Variants of a minibinder against the flagellar protein FliJ

The target, FliJ from Gammaproteobacteria: MSHERAKRLKPLVQIAQNAVNEALTYIGALQQKLASEEEKSQTLLGYQQDYRDNFQTQASVKVSGLQIQQFESFMHQIDDAIAQQNNHIFQIKEQLTKAREIYQTLNQKLKSYEKLESRLNDQAIASENQQNQKLLDEIGAQLHRLHSS

The starting design, an 82-residue minibinder: MSLREKKARLKATSIMLMEQLAETVPDNPEAQRLAREFRREMESASPEASLVDLLLMMPRKWKKVMKIFRREERKEARRGGR

Predicted structure:
Amino acid sequence: MSHERAKRLKPLVQIAQNAVNEALTYIGALQQKLASEEEKSQTLLGYQQDYRDNFQTQASVKVSGLQIQQFESFMHQIDDAIAQQNNHIFQIKEQLTKAREIYQTLNQKLKSYEKLESRLNDQAIASENQQNQKLLDEIGAQLHRLHSS
Amino acid sequence: MSLREKKARLKATSIMLMEQLAETVPDNPEAQRLAREFRREMESASPEASLVDLLLMMPRKWKKVMKIFRREERKEARRGGR
Repeated sequence: MSHERAKRLKPLVQIAQNAVNEALTYIGALQQKLASEEEKSQTLLGYQQDYRDNFQTQASVKVSGLQIQQFESFMHQIDDAIAQQNNHIFQIKEQLTKAREIYQTLNQKLKSYEKLESRLNDQAIASENQQNQKLLDEIGAQLHRLHSS
Repeated sequence: MSLREKKARLKATSIMLMEQLAETVPDNPEAQRLAREFRREMESASPEASLVDLLLMMPRKWKKVMKIFRREERKEARRGGR
């Protein structure tokens, strides 16, 4: 029966809706994390430039060979940290791509269940209307007989 | 080099550089305080902190000590301009 099939779809629609909502929450969290990690990279690049400017100011006075080596070592450590950060950002972007694909699949399933539910409800409503019309026609026929007598 | 060793090296280098900057203004007590606070922060940093997280602990205090350095440099220029 279309009415009973539509009722059985309700829990499936709810499960699909919950899954879509969870995917959207996860995507939002990844987007916030991505923005935060990109901000860290931008800040660190600015800091690296500030450090270079400071070293140039010190070098205009006097700088030992050891201080030059320590400066270059630190700049390489910053470069290494930025490279690791870029790899981390790339991983987040890949996770976001996969999460969006999962969302699209879940949302398509949700829409399919909603469309089937709607179609089964329309069939049930149409059947009820036909049955109600038959009952109304029968009532009218009996009333006609009553008043003809 | 392991990540643990990289973090230890980064902490040591960062502390040394902040202290070297503070030594450009050795008579300024705020600069010395900022360098000591930075050392404590780096030494107490979470073992879970990434290399980038450790590096980002530095900019705020670094900028403050640089501001002190520039202010003292301007004072010296003003006196020499007499």

The site is a helical surface of FliJ, where Leu44, Tyr47, Tyr51, Phe74 and Ile78 lie among polar residues such as Lys40, Asn54, Gln70, Gln77 and Asp80. The binder meets it with helices 1 and 3. All structures and effects on binding described here are computed, not measured in a laboratory.

Every edit is made to the binder. Each variant is built from, and compared with, the working design, meaning the best one so far.

1. Problem: Leu3, in binder helix 1, grazes target Gln84. Predict the outcome of L3S on complex formation. Solution: Complex formation is predicted to be disfavoured, and Leu3 stays. The variant cannot be placed reliably on the target, so its contacts offer no explanation.

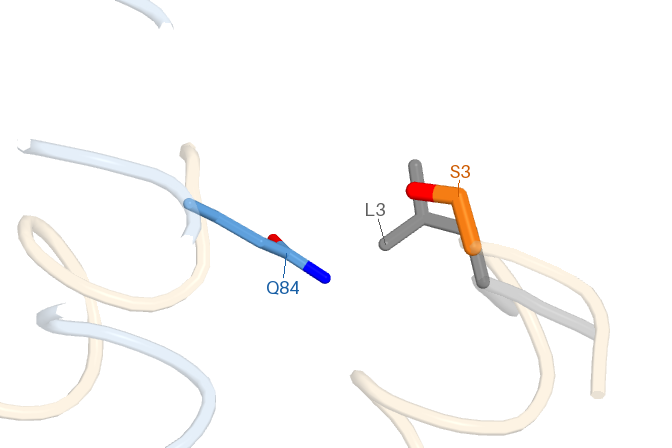
The L3S edit beside target Gln84, with the old side chain in gray, the new one in orange and the target in blue. Throughout, dashed lines are the polar contacts of just the one model drawn; some don't hold up in repeat predictions, and the text doesn't count them.

2. Problem: In binder helix 3, Met58 rests against target Tyr47 and Phe74, while Phe69 brushes target Thr57. Do M58Y and F69K together leave the target bound more firmly in the model? Solution: Yes, far more firmly, by prediction, and both edits enter the working design. Tyr58 lies against target Tyr51 and Phe74, and Lys69 just reaches target Gln58. Binder Ser14 also gains contact with target Phe74, and binder Trp62 with target Asp50. A ring plausibly suits the target's aromatic patch, but neither edit can be credited alone.

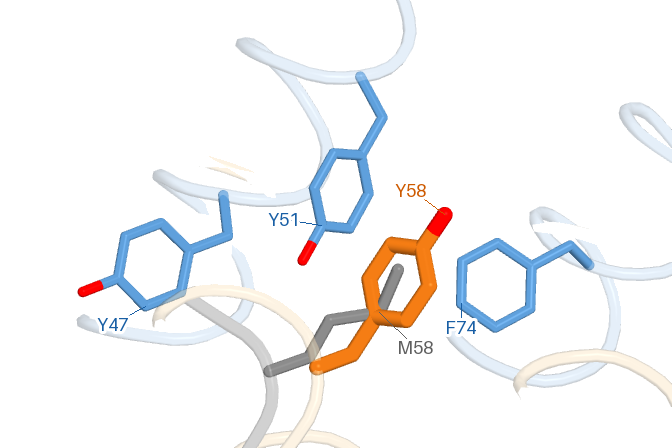
The M58Y edit with target Tyr47, Tyr51 and Phe74.

3. Problem: In binder helix 1, Met16 touches target Gln70 and Leu17 touches target Phe74. Would a variant with M16E and L17Q outcompete the working design? Solution: No, it is predicted to lose, and both edits are dropped. Glu16 has no lasting partner, and Gln17 leaves target Phe74 to hydrogen-bond with target Tyr51. Lost hydrophobic packing may outweigh the gains, which include a salt bridge from binder Lys63 to target Asp50.

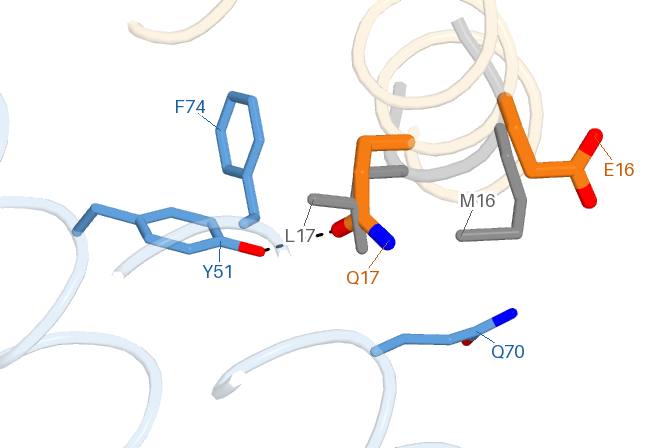
The L17Q and M16E edits with target Tyr51, Gln70 and Phe74.

4. Problem: Binder Tyr58 sits against target Tyr51 and Phe74. Does Y58F do anything to predicted binding at all? Solution: Not really, it is computed to be neutral, so Tyr58 stays. Phenylalanine meets the same target rings, suggesting that the hydroxyl is dispensable.

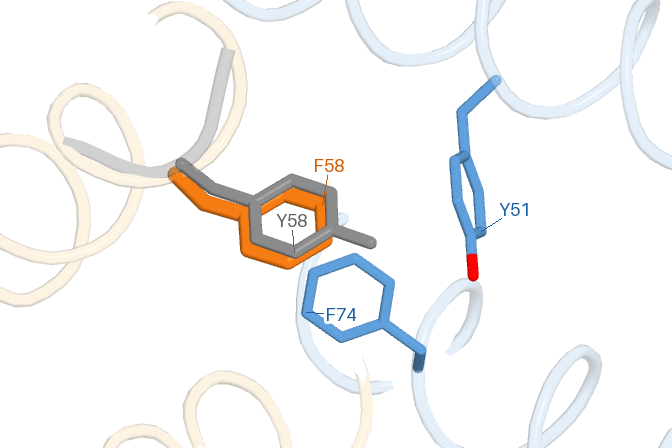
The Y58F edit with target Tyr51 and Phe74.

5. Problem: Trp62, in binder helix 3, covers target Asp50, Tyr51 and Asn54. Predict the outcome of W62R. Solution: The edit is predicted to leave complex formation about the same, and is not kept. Arg62 only skims target Asn54, while binder Lys6 and Leu51 pick up contacts with target Asp80, and Leu51 makes a backbone hydrogen bond with target Gln84. Either these gains compensate or the tryptophan contributes less than its size suggests.

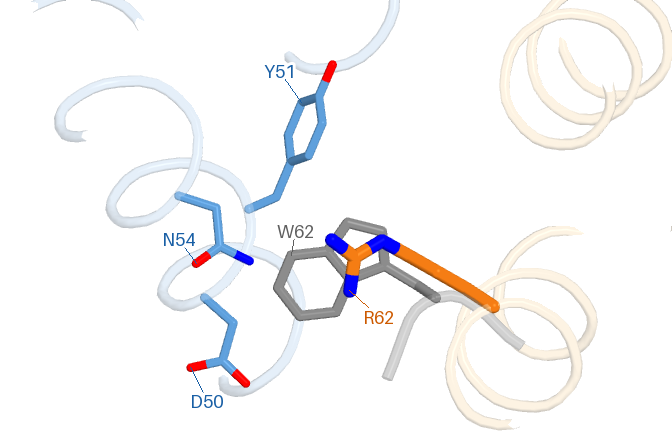
The W62R edit with target Asp50, Tyr51 and Asn54.

6. Problem: Binder Met16 leans on target Gln70, while Arg71, in binder helix 3, makes no consistent target contact. I'm curious whether M16E with R71E gives a firmer predicted hold. Solution: No, the modelled hold is about as firm, and neither edit is kept. Glu16 grazes target Gln70, and Glu71 stays out of contact. Since M16E is tolerated here, L17Q becomes the likelier cause of the loss in variant 3, though it is never tested alone.

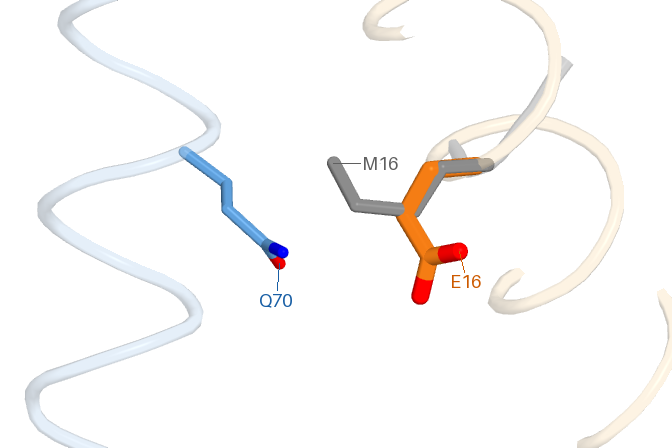
The M16E edit with target Gln70.

7. Problem: Thr13, in binder helix 1, touches target Phe74 and hydrogen-bonds to target Gln77. Would the T13Q variant outcompete the working design? Solution: No, it is expected to lose, so Thr13 remains. Gln13 hydrogen-bonds to target Ser73, Gln77 and the Gln70 backbone but gives up Phe74, and binder Arg9 loses its packing against target Gln77. The added bonds probably fail to repay that packing, since exposed polar groups already bond well with water.

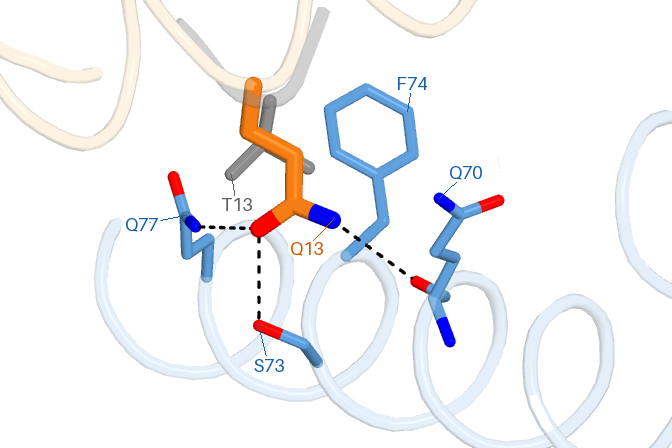
The T13Q edit with target Gln70, Ser73, Phe74 and Gln77.

8. Problem: Gln20, in binder helix 1, hydrogen-bonds to target Gln70, and binder Trp62 lies over target Asp50, Tyr51 and Asn54. Does combining Q20Y with W62M do anything to predicted binding? Solution: Yes, it greatly weakens it in the model, and both edits are discarded. No trustworthy arrangement of the complex emerges. The tolerance of arginine at binder position 62 casts suspicion on Q20Y, but methionine or the combination could be responsible.

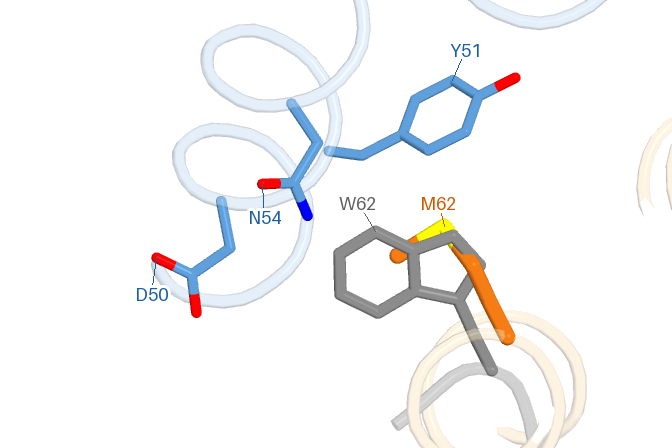
The W62M edit with target Asp50, Tyr51 and Asn54.

9. Problem: Asp53, in binder helix 3, forms a salt bridge with target Lys40. Predict the outcome of D53W. Solution: Complex formation is predicted to be strongly disfavoured, and Asp53 is retained. The binder's placement becomes too uncertain to read contacts from. Losing the charge pair is a likely cause, though the bulky indole may also interfere.

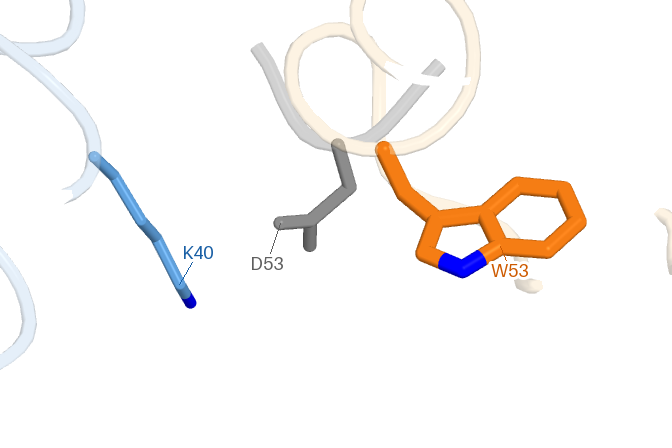
The D53W edit with target Lys40.

10. Problem: Ser14, in binder helix 1, touches target Phe74. Would you expect S14T to leave the target bound more firmly? Solution: No, about as firmly, according to the prediction, and Ser14 stays. Thr14 keeps the same partner, and binder Leu10 gains contact with target Gln77, but the extra methyl group appears to add little.

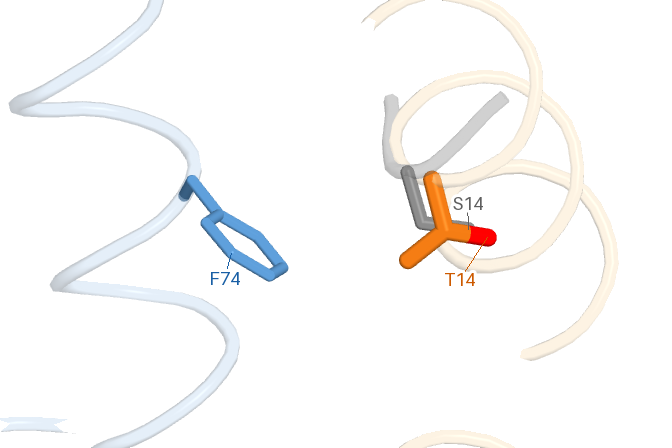
The S14T edit with target Phe74.

11. Problem: Return to binder Tyr58, against target Tyr51 and Phe74. Would the Y58W variant outcompete the working design? Solution: Plausibly not; they are predicted to be evenly matched, and tyrosine remains. Trp58 contacts the same target pair. With phenylalanine also tolerated, this position seems indifferent to which of these rings it carries.

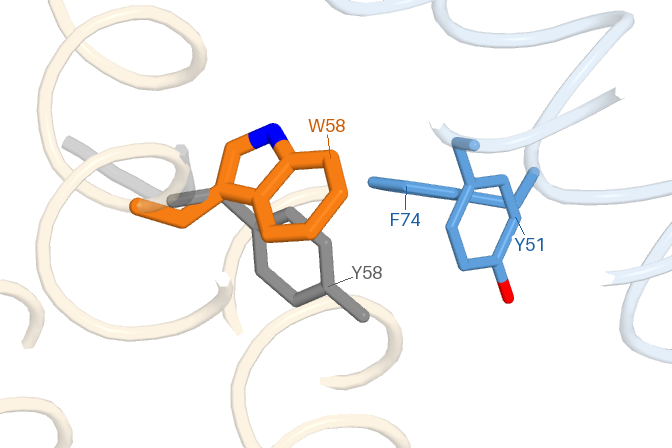
The Y58W edit with target Tyr51 and Phe74.

12. Problem: Binder Leu3 makes only glancing contact with target Gln84. Does L3Q change predicted binding at all? Solution: Not really, it is neutral in the model and is not adopted. Gln3 hydrogen-bonds to target Gln84. Leucine and glutamine both reach farther and favour helices more than serine does, and either property might explain the contrast with variant 1.

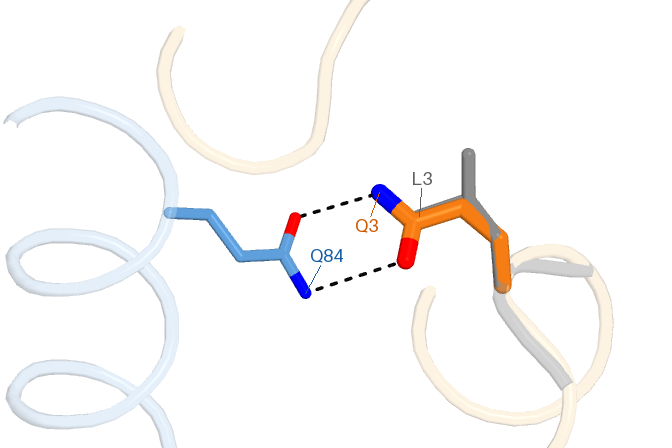
The L3Q edit with target Gln84.

13. Problem: In binder helix 3, Leu55 nestles among target Leu44, Phe74 and Ile78, and Lys63 lies against target Tyr47. Predict the outcome of L55F with K63V. Solution: Complex formation is predicted to be much less favourable, so neither edit is kept. Phe55 retains leucine's partners, Val63 loses steady contact, and binder Trp62 parts from target Asp50. The ring may crowd its site, or valine may cost packing and helix stability; this variant cannot separate the two.

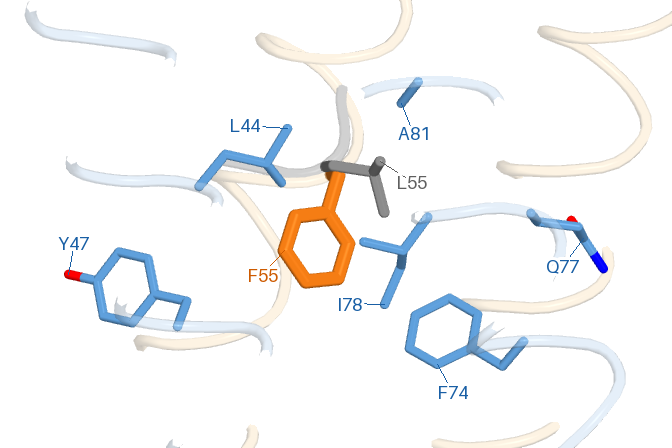
The L55F edit with target Leu44, Tyr47, Phe74, Gln77, Ile78 and Ala81.

14. Problem: Lys6, in binder helix 1, only just reaches target Gln77. I'd welcome your view on whether K6A tightens the predicted hold. Solution: No, the target is predicted to be held far less firmly, and Lys6 stays. Ala6 has no stable partner, binder Ser14 leaves target Phe74, and binder Leu51 shifts from target Ala81 to Gln84. Lysine's faint contact does not explain so large a loss.

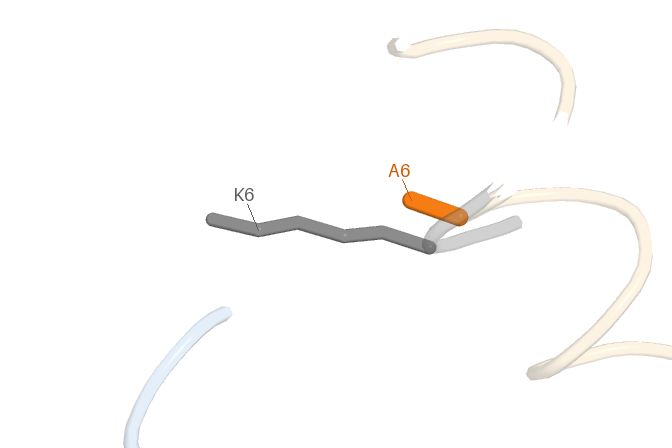
The K6A edit, with no target residue near enough to be drawn.

15. Problem: Met66, in binder helix 3, rests on target Asn54. Would the M66N variant outcompete the working design? Solution: Yes, it is predicted to, and M66N is carried forward. Asn66 merely brushes target Asn54, and binder Ser14 loses contact with target Phe74, so the contacts do not account for the gain. A small polar side chain may simply suit this polar edge.

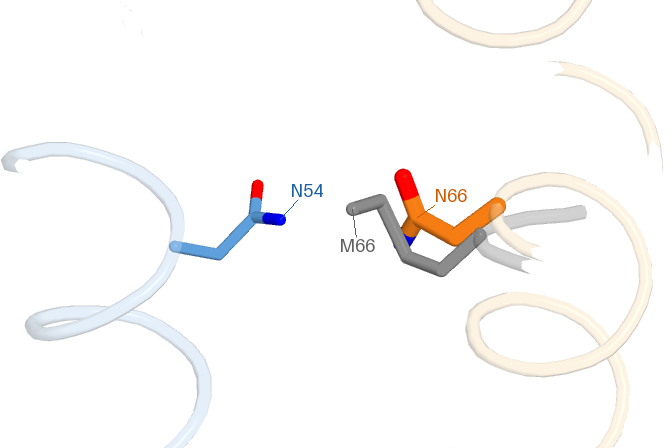
The M66N edit with target Asn54.

16. Problem: Pro59, within binder helix 3, touches target Tyr47. Does P59F do anything to predicted binding? Solution: Yes, it strengthens it in the model, and P59F joins the working design. Phe59 reaches target Leu44, Tyr47, Tyr51 and Ile78. Binder Lys6 gains a salt bridge to target Asp80, while binder Gln20 and Lys63 release target Gln70 and Tyr47, respectively. The gain may come from covering more hydrophobic surface and from removing proline, which cannot donate a helical backbone hydrogen bond.

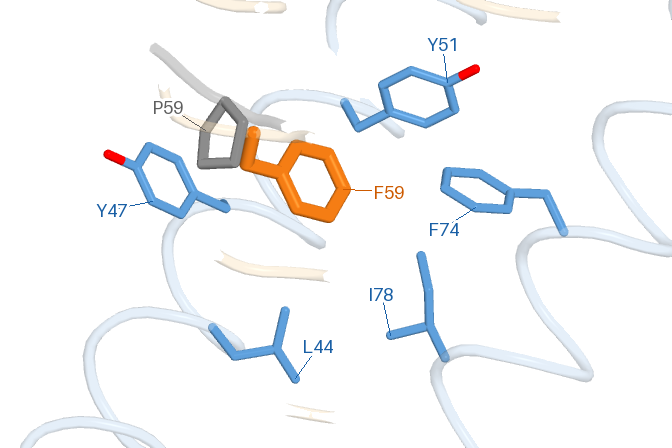
The P59F edit with target Leu44, Tyr47, Tyr51, Phe74 and Ile78.

17. Problem: Binder Phe59 now spans target Leu44, Tyr47, Tyr51 and Ile78. Predict the outcome of F59M. Solution: Complex formation is predicted to be essentially unaffected, and Phe59 stays. Met59 keeps only the target tyrosines, while binder Tyr58 hydrogen-bonds to target Tyr51 and binder Arg60 meets target Tyr47. A sizeable hydrophobic residue that suits a helix therefore seems sufficient, with or without a ring.

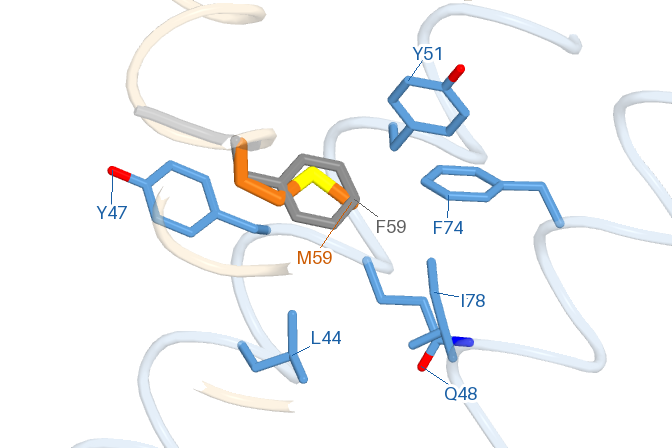
The F59M edit with target Leu44, Tyr47, Gln48, Tyr51, Phe74 and Ile78.

18. Problem: Binder Lys6 now forms a salt bridge with target Asp80. Would you expect K6F to leave the target bound more firmly? Solution: No, just as firmly in the model, so lysine is kept. Phe6 lies against target Gln77 and Asp80, while binder Leu10 loses a backbone hydrogen bond with target Gln77 and binder Val52 leaves target Ala81. Alongside K6A, made in an earlier working design, this suggests that size matters more than charge here.

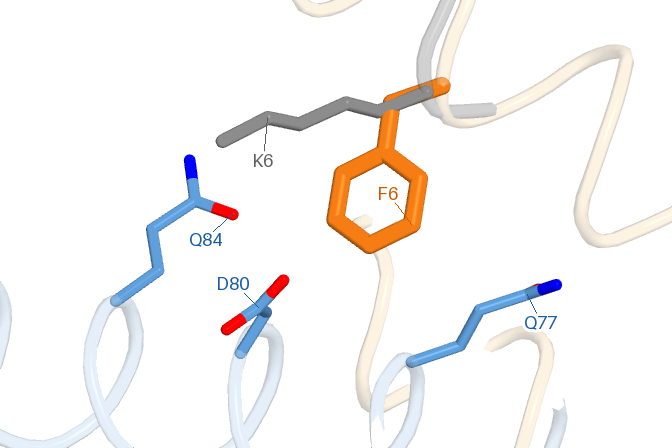
The K6F edit with target Gln77, Asp80 and Gln84.

The best design overall is variant 16, which carries M58Y, P59F, M66N and F69K and is predicted to bind far better than the start.

Its sequence: MSLREKKARLKATSIMLMEQLAETVPDNPEAQRLAREFRREMESASPEASLVDLLLMYFRKWKKVNKIKRREERKEARRGGR

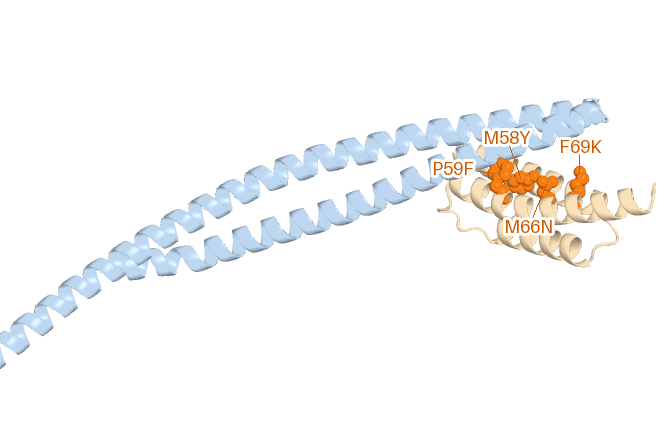
The whole final complex, with the target in pale blue, the binder in pale orange and the side chains that differ from the start as orange spheres.

What, then, does FliJ want from a binder? The predictions favour hydrophobic cover over target Leu44, Tyr47, Tyr51, Phe74 and Ile78. Binder helix 3 supplies it through Val52, Leu55 and Leu56, an aromatic ring at position 58, and phenylalanine or methionine in place of proline at 59. Binder helix 1 closes around target Phe74 with Leu10, Thr13 and Leu17, and Thr13 also hydrogen-bonds to target Gln77.

Around that core, the predictions favour binder Asp53 opposite target Lys40, a substantial side chain at binder positions 3 and 6, and asparagine over methionine at 66. They argue against shrinking positions 3 or 6, replacing Asp53 with a bulky uncharged residue, or trading contact with target Phe74 for hydrogen bonds. They also strongly disfavour Q20Y with W62M and L55F with K63V, although the blame within each pair remains unsettled.